The surface this antibody Fv covers, on a KH domain-containing protein from Gloeobacterales, combines an acidic patch of loops and short helices, an exposed face of β-strands, and a helix bearing positive charges. No structure or outcome here comes from an experiment; all are computed.

Target sequence: MVVNPDSVRPDYRQLTIFLVKPLLDSPEQLVVSSETTLGGRRIRLRIAFDGEDKGRVFGRGGRTINAIRALVECAGRAAEQDVNLEVYE

Starting design: VH: QVQLVQSGSEVKKPGASVTVSCKASGYTFTDYPIHWVRQAPGQGLEWIGWIHPKLNETNYGQKFEDRVSMTRETSISTAYMELRSLRSDDTAVYYCLTLIRRGGIQNVYWGQGTLVTVSS VL: DIQMTQSPSTLSASVGDRVTITCRASQTVKIYVAWYQQKPGKAPNILIYKASNLVNGVPARFSGGGSGTEFTLTISGLQPDDFATYYCQQLWSESGTFGQGTKVEIK

Computed backbone of the complex, before any changes:
Amino acid sequence: MVVNPDSVRPDYRQLTIFLVKPLLDSPEQLVVSSETTLGGRRIRLRIAFDGEDKGRVFGRGGRTINAIRALVECAGRAAEQDVNLEVYE
Amino acid sequence: QVQLVQSGSEVKKPGASVTVSCKASGYTFTDYPIHWVRQAPGQGLEWIGWIHPKLNETNYGQKFEDRVSMTRETSISTAYMELRSLRSDDTAVYYCLTLIRRGGIQNVYWGQGTLVTVSS
Amino acid sequence: DIQMTQSPSTLSASVGDRVTITCRASQTVKIYVAWYQQKPGKAPNILIYKASNLVNGVPARFSGGGSGTEFTLTISGLQPDDFATYYCQQLWSESGTFGQGTKVEIK
């Protein structure tokens, strides 16, 4: 039985939801998946949301999504994890 | 036109499992979650959970976490809900539904319902 | 899971009446509440989304309001077709929980 590697690490999925959901006109369409590899050291986050919310999530010149990505990655570094955030269509 | 078509009624004994299918048409199946909801005779609506087909991500109600599994087969635009360790109080009509937003307008489409009867 | 509590459980009214159904959330759900109408033997139909937006084709006598933790569905000038059971649902959290329902009966 594999011990849950996230028991002592940040919940990056919930952090991502917290940062993205307030930007959405359709929060019920938000999905965030989290994939853990390399024994818990690498976290791949993928998000999808309603296409009509794309402008709100990205912001002008992608500044909003880039700020979100930076915050999540920074939280990862603080916990010695490599966290990557990817937007799905 | 959006349509959700569910599998037929089931009669089960306590302790068994049931799987209800929900075949979607008329929209891009992977773009929207499928929710599962049940209604016991004479009772209200009870949310069971959802699956988002695009990322194969699920979220279950606390009451059902230990007994429910939701899956999907994208090639045939079909979602599945399995409920295990059935009890008599699981007797209900089970619905799938999807919430679709087009042009800022939200619509909700329901399957026709599947009666699951659990009796000894 | 966020609990949604409706009141009243049953409401007796006459054609032409103004009726109001209340739904209270255990935590803030912002504006992300939907209202449904259900008649016996049929799947529910959505009436209102995002607290106050009327779904196309729903009669204008239906209106919704509220935000945060308290929401209302109002029917102004009740019609014979409106005798049904009504449910609220929150769509803010990852769970999509429903209220227990309000049955609107003819007096």

Numbering runs sequentially along each chain. Binder residues are marked VH or VL, and unmarked residues are the target's. Initially, CDR-H3 faces the acidic Asp25, Asp50 and Glu52, CDR-H2 lies over the strand residues Val31, Ser33, Arg46 and Tyr88, and VL reaches from Arg13 to Glu28. Each step mutates the incumbent, the best design so far, and is compared with it.

Step 1 is VH Gln106→Tyr + VL Trp92→Glu + VL Glu94→Gln. In CDR-H3, the glutamine grazes Glu28. In CDR-L3, the tryptophan rests against Lys21 and Pro27, while the glutamate pairs with Arg13 and touches Gln14 and Ile17. Predicted affinity falls sharply. The complex cannot be modelled reliably, so blame is hard to assign, though giving up an aromatic surface and a salt bridge together is plausibly costly.

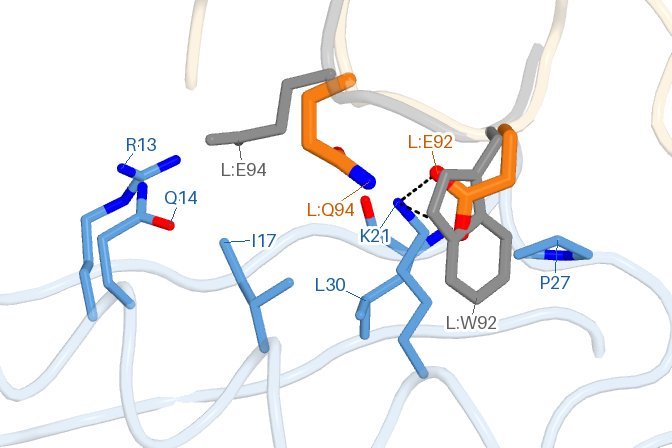
VL Trp92→Glu and VL Glu94→Gln near Arg13, Gln14, Lys21 and Pro27, with old side chains gray, new ones orange and target residues blue. Dashes in these pictures mark polar contacts in a single prediction; the discussion ignores those that don't recur across predictions.

Step 2, VL Gly96→Phe, adds a ring at a CDR-L3 position with no lasting target contact. Predicted binding is essentially unchanged, and the incumbent stays. The ring meets Glu28, but VH Arg101 loses its salt bridges to Asp50 and Glu52, so gains and losses may cancel.

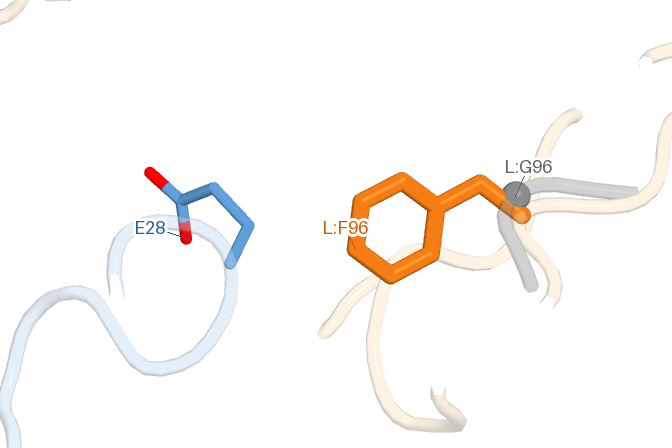
VL Gly96→Phe beside Glu28.

Step 3 combines VH Gln106→Arg + VL Tyr32→Trp. The glutamine only brushes Glu28; the CDR-L1 tyrosine hydrogen-bonds to the Leu24 backbone and leans on Pro27. This design comes out ahead in the prediction and becomes the incumbent. The arginine forms a salt bridge with Asp25 and hydrogen bonds to its backbone and to Ser26, while the tryptophan covers Asp25 and Pro27. A cation and a broader ring both seem suited to this acidic, proline-flanked loop, though their shares cannot be separated.

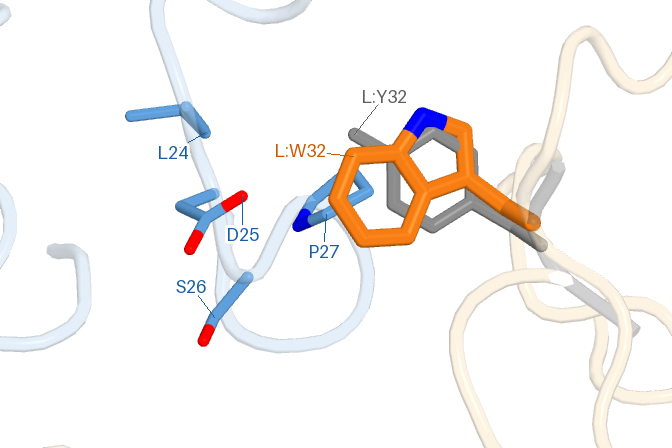
VL Tyr32→Trp beside Leu24, Asp25, Ser26 and Pro27.

Step 4 alters CDR-H3 with VH Leu99→Arg + VH Arg101→Lys. The leucine bonds to Gln29 through its backbone, and the arginine forms salt bridges with Asp25, Asp50, Glu52 and Asp53. The pair is computed to be strongly unfavorable. The backbone bond survives, but the lysine misses Asp53. Its compact tip may span the cluster less well than a guanidinium group, or the new arginine may be poorly accommodated.

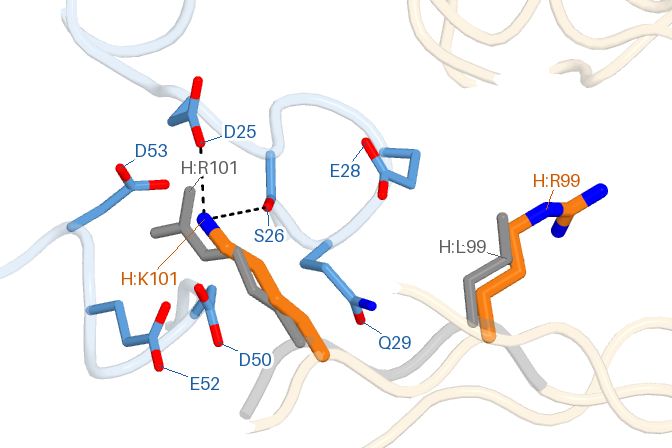
VH Leu99→Arg and VH Arg101→Lys near Asp25, Gln29, Asp50, Glu52 and Asp53.

In step 5, VH Arg101→His + VH Arg106→His replaces the arginines that engage the acidic cluster and the Asp25–Ser26 loop. Predicted affinity decreases steeply. VH His101 hydrogen-bonds to Ser26, Asp50 and Glu52, whereas VH His106 scarcely reaches the loop. Neither makes a salt bridge, suggesting that short, mostly neutral side chains cannot stand in for long cations here.

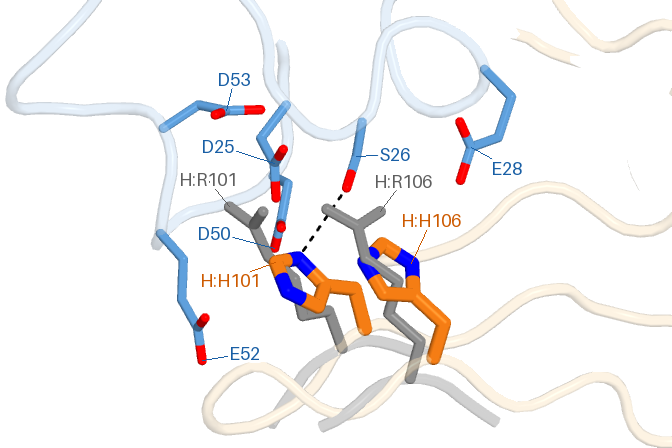
VH Arg101→His and VH Arg106→His facing Asp25, Ser26, Asp50 and Glu52.

Step 6 makes one mutation, VL Trp92→Ala, where the ring lies against Lys21 and Pro27 and the backbone bonds to Lys21. Predicted binding is greatly reduced. Alanine keeps the backbone bond but loses the side-chain contacts, which points to the value of a broad ring over the proline and the lysine's hydrocarbon stem.

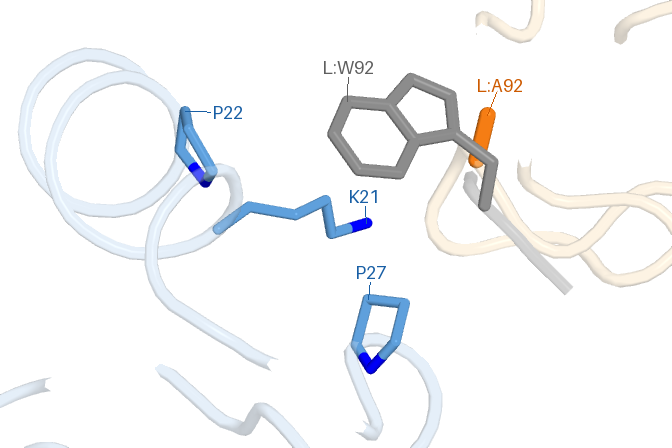
VL Trp92→Ala beside Lys21, Pro22 and Pro27.

Step 7, VH Glu57→Ile, changes a CDR-H2 residue that sits against Val31 and Ser33. It comes out far behind in the prediction. Isoleucine touches the same residues, so the local contacts explain little, although VH Leu55 loses Arg46 and VL Glu94 loses Ile17. The negative charge may matter, since this glutamate paired with Arg13 in the starting model.

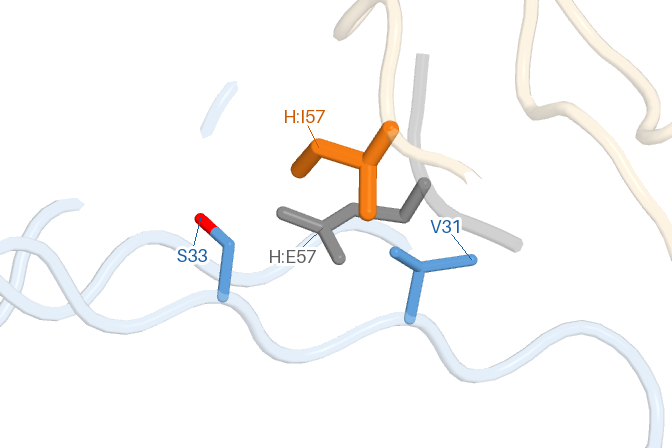
VH Glu57→Ile over Val31 and Ser33.

Step 8 brings together VH Leu99→Asn + VH Gly103→Lys + VL Trp32→Arg. The leucine and glycine make backbone hydrogen bonds to Gln29 and Glu52 respectively, and the tryptophan covers Asp25 and Pro27. Predicted affinity falls a long way. No dependable binding arrangement emerges and the cause is unresolved, but adding cations near acids is evidently no guarantee of a predicted gain.

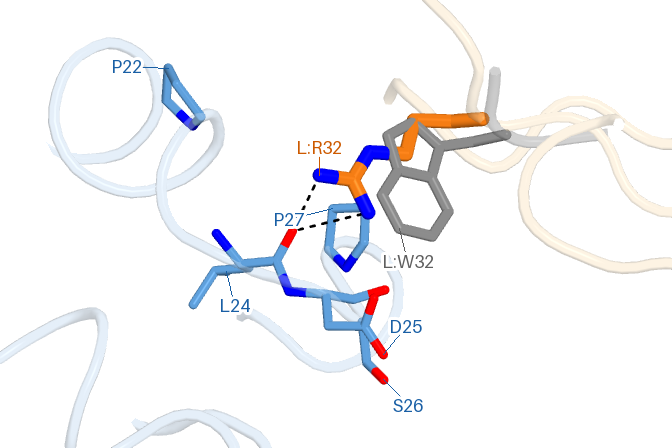
VL Trp32→Arg near Leu24, Asp25, Ser26 and Pro27.

Step 9, VH Arg106→Glu, reverses the charge of a residue bonded to Asp25 and Ser26. The mutation is computed to be highly unfavorable. The binder's placement becomes uncertain, and the likely reason is that a salt bridge gives way to repulsion from Asp25 and nearby Glu28.

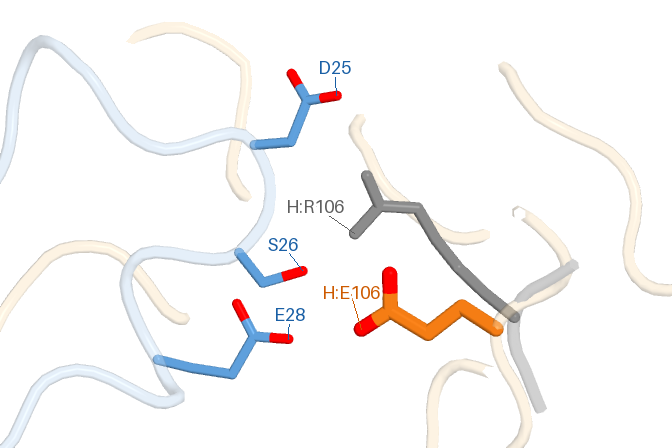
VH Arg106→Glu near Asp25, Ser26 and Glu28.

Step 10 is VH Tyr32→Asn + VH Arg106→Tyr. The CDR-H1 tyrosine skims Gln29, and the arginine holds Asp25 and Ser26. Predicted binding is much reduced. The asparagine hydrogen-bonds to Gln29 and the new tyrosine to Ser26, but these neutral bonds apparently do not make up for the lost salt bridge to Asp25.

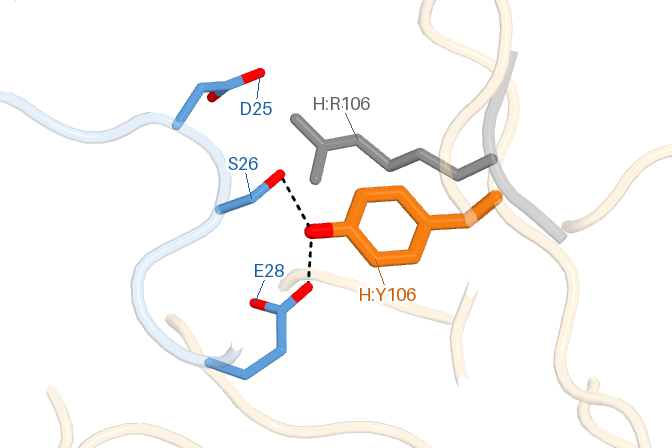
VH Arg106→Tyr near Asp25, Ser26 and Glu28.

Step 11 applies VH Asp31→Ile to a CDR-H1 residue in only faint contact with Gln29. Predicted affinity rises, making this the incumbent. The isoleucine itself just brushes Gln29 and Glu89, while VH His52 and VH Leu55 gain contact with Ala48. The benefit may be indirect, from removing a negative charge near an acidic surface or letting CDR-H2 settle closer.

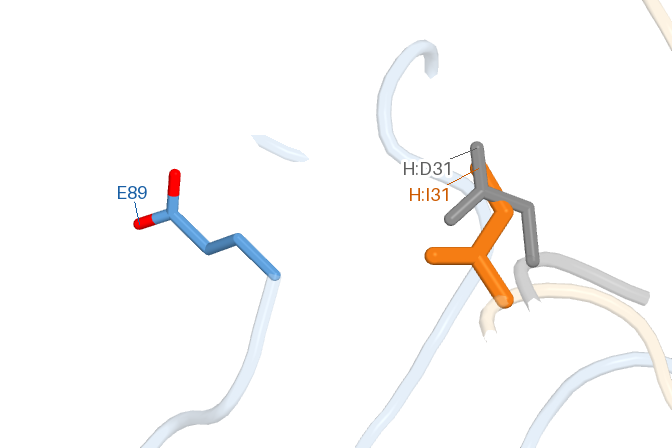
VH Asp31→Ile near Glu89.

Step 12 joins VH Tyr32→Leu + VH Pro33→Leu + VL Gly96→Phe. The tyrosine lightly touches Gln29, the proline lightly touches Gln29 and Val31, and the glycine has no steady partner. Predicted affinity increases, and all three are carried forward. VH Leu32 now presses against Gln29, VH Leu33 against Val31, and VL Phe96 against Glu28. VH Leu33 also makes a backbone hydrogen bond to Gln29, plausibly using the amide hydrogen that proline lacks. The phenylalanine made no clear difference alone in an earlier background, hinting at the leucines, but no mutation is isolated here.

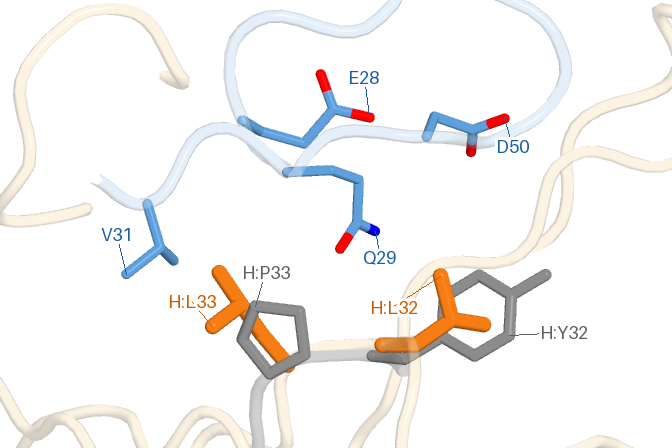
VH Tyr32→Leu and VH Pro33→Leu near Glu28, Gln29, Val31 and Asp50.

Step 13 introduces VH Glu57→Arg + VL Tyr49→Arg + VL Glu94→Arg. The VH glutamate contacts Val31 and Ser33, the framework tyrosine hydrogen-bonds to Glu28, and the VL glutamate pairs with Arg13. The design comes out far behind in the prediction. VH Arg57 keeps only Ser33, VL Arg49 merely grazes Asp25, and VL Arg94 finds no stable partner. Positive charge probably suits the region around Arg13 and Arg46 poorly, and the lost bond to Glu28 may add to the cost.

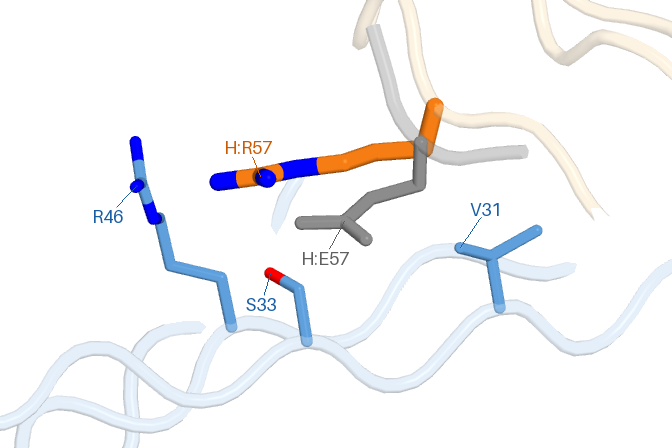
VH Glu57→Arg near Val31, Ser33 and Arg46.

Step 14, VH Leu55→Asp, concerns the CDR-H2 leucine nestled among Val31, Arg46 and Tyr88. Predicted affinity decreases markedly. Aspartate retains only Tyr88 and forms no salt bridge with Arg46, and the backbone bond from VH Leu33 to Gln29 disappears. This spot seems to favor nonpolar coverage despite the neighboring arginine.

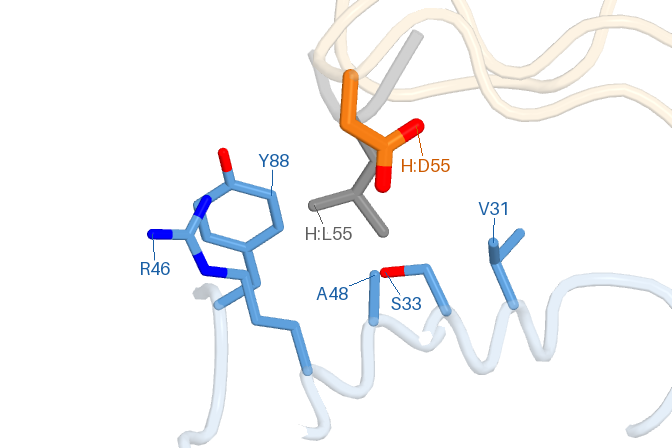
VH Leu55→Asp among Val31, Arg46, Ala48 and Tyr88.

Step 15 pairs VH Leu33→Ser + VH Leu55→Phe. Both leucines touch Val31; the first also bonds to Gln29, and the second reaches Arg46 and Tyr88. Predicted binding is sharply reduced. Phenylalanine extends its contacts to Ser33, Ile47 and Ala48, but serine loses the Gln29 bond and hardly meets Val31. Either the serine costs more than the ring adds, or the ring is too bulky and displaces its neighbors.

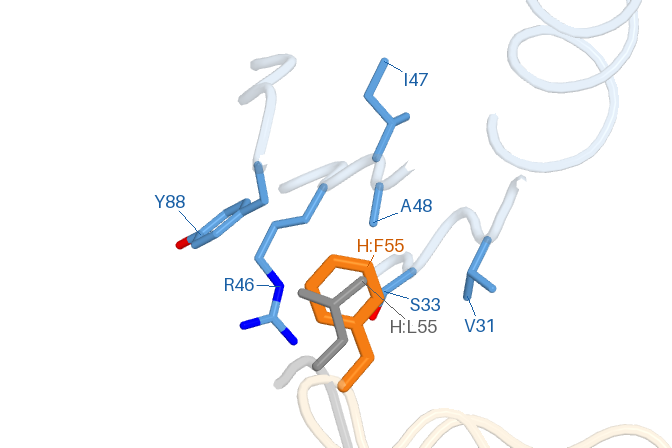
VH Leu55→Phe over Val31, Ser33, Arg46, Ile47, Ala48 and Tyr88.

Step 16 is VH Leu55→Ile + VH Gly103→Asn + VH Arg106→Ile. The leucine contacts Val31, Arg46 and Tyr88, the glycine's backbone bonds to Glu52, and the arginine grips Asp25 and Ser26. The combination is computed to be unfavorable. Asparagine preserves the backbone bond, while VH Ile55 trades Arg46 and Tyr88 for Ala48. VH Ile106 only skims Glu28, and VH Arg101 also lets go of Asp25, so weaker charge pairing is a likely contributor.

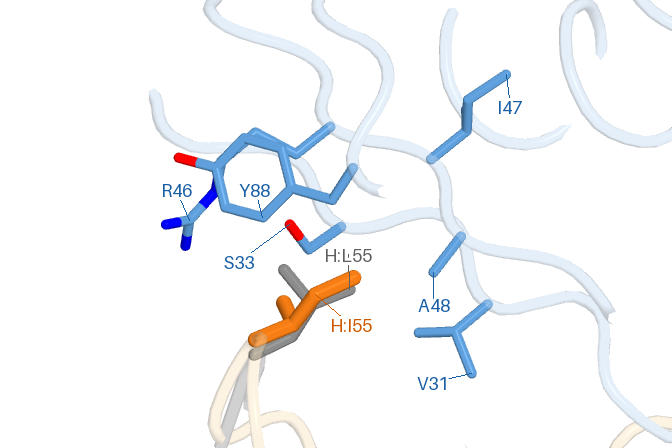
VH Leu55→Ile among Val31, Arg46, Ala48 and Tyr88.

Step 17 makes VH Arg101→Lys + VH Gly104→Glu. The arginine pairs with Asp25, Glu52 and Asp53 and bonds to Ser26, though it lies close to the like-charged Arg56; the glycine's backbone bonds to Glu52. Predicted affinity falls. Lysine keeps only Asp25 and Glu52, and the glutamate has no lasting contact. Narrower reach and a new acid beside an acidic patch could both contribute.

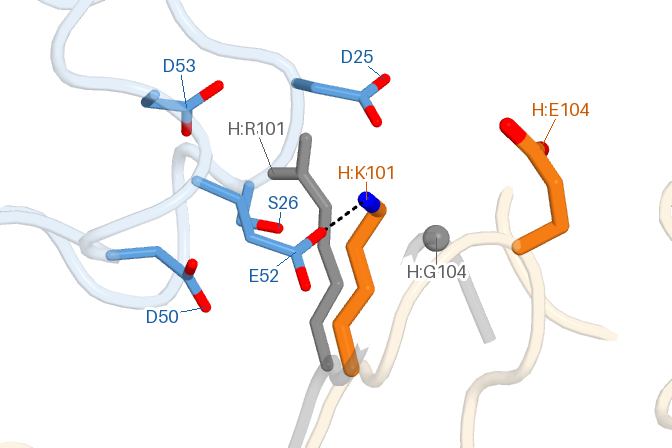
VH Arg101→Lys and VH Gly104→Glu near Asp25, Ser26, Asp50, Glu52 and Asp53.

The best design overall is the one from step 12, carrying VH Asp31→Ile + VH Tyr32→Leu + VH Pro33→Leu + VH Gln106→Arg + VL Tyr32→Trp + VL Gly96→Phe. It comes out far ahead of the starting design in the prediction, with a confidently modelled interface.

Final design: VH: QVQLVQSGSEVKKPGASVTVSCKASGYTFTILLIHWVRQAPGQGLEWIGWIHPKLNETNYGQKFEDRVSMTRETSISTAYMELRSLRSDDTAVYYCLTLIRRGGIRNVYWGQGTLVTVSS VL: DIQMTQSPSTLSASVGDRVTITCRASQTVKIWVAWYQQKPGKAPNILIYKASNLVNGVPARFSGGGSGTEFTLTISGLQPDDFATYYCQQLWSESFTFGQGTKVEIK

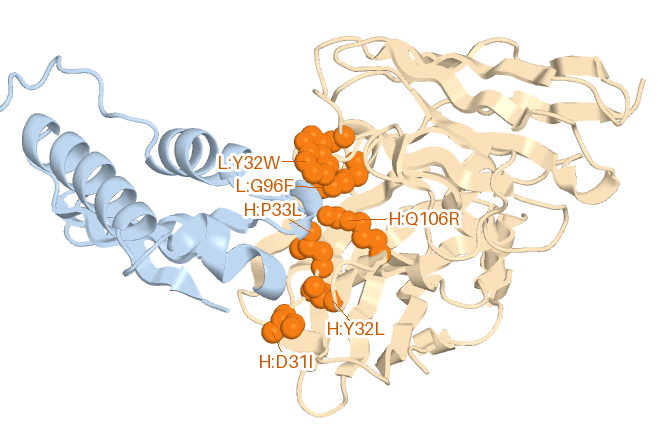
The whole final complex, with the target pale blue, the binder pale orange and side chains that differ from the start as orange spheres.

Against this target, the predictions favor matching charge patch by patch. The acidic region around Asp25, Glu52 and Asp53 calls for arginine at VH 101 and VH 106, although replacements at VH 101 were tried only alongside other mutations. Glycines at VH 103 and VH 104 supply backbone bonds to Glu52. Toward Arg13 the preference appears to reverse, with glutamates at VH 57 and VL 94.

Elsewhere, the predictions favor nonpolar side chains that fit: tryptophans at VL 92 and VL 32 around Pro27, leucine at VH 55 on the strand face, and isoleucine, leucine and leucine at VH 31 to 33 near Gln29 and Val31. They argue against acids at VH 55 or VH 106, neutral substitutes for the CDR-H3 arginines, shrinking VL Trp92, removing the charge at VH 57, and adding cations toward Arg13.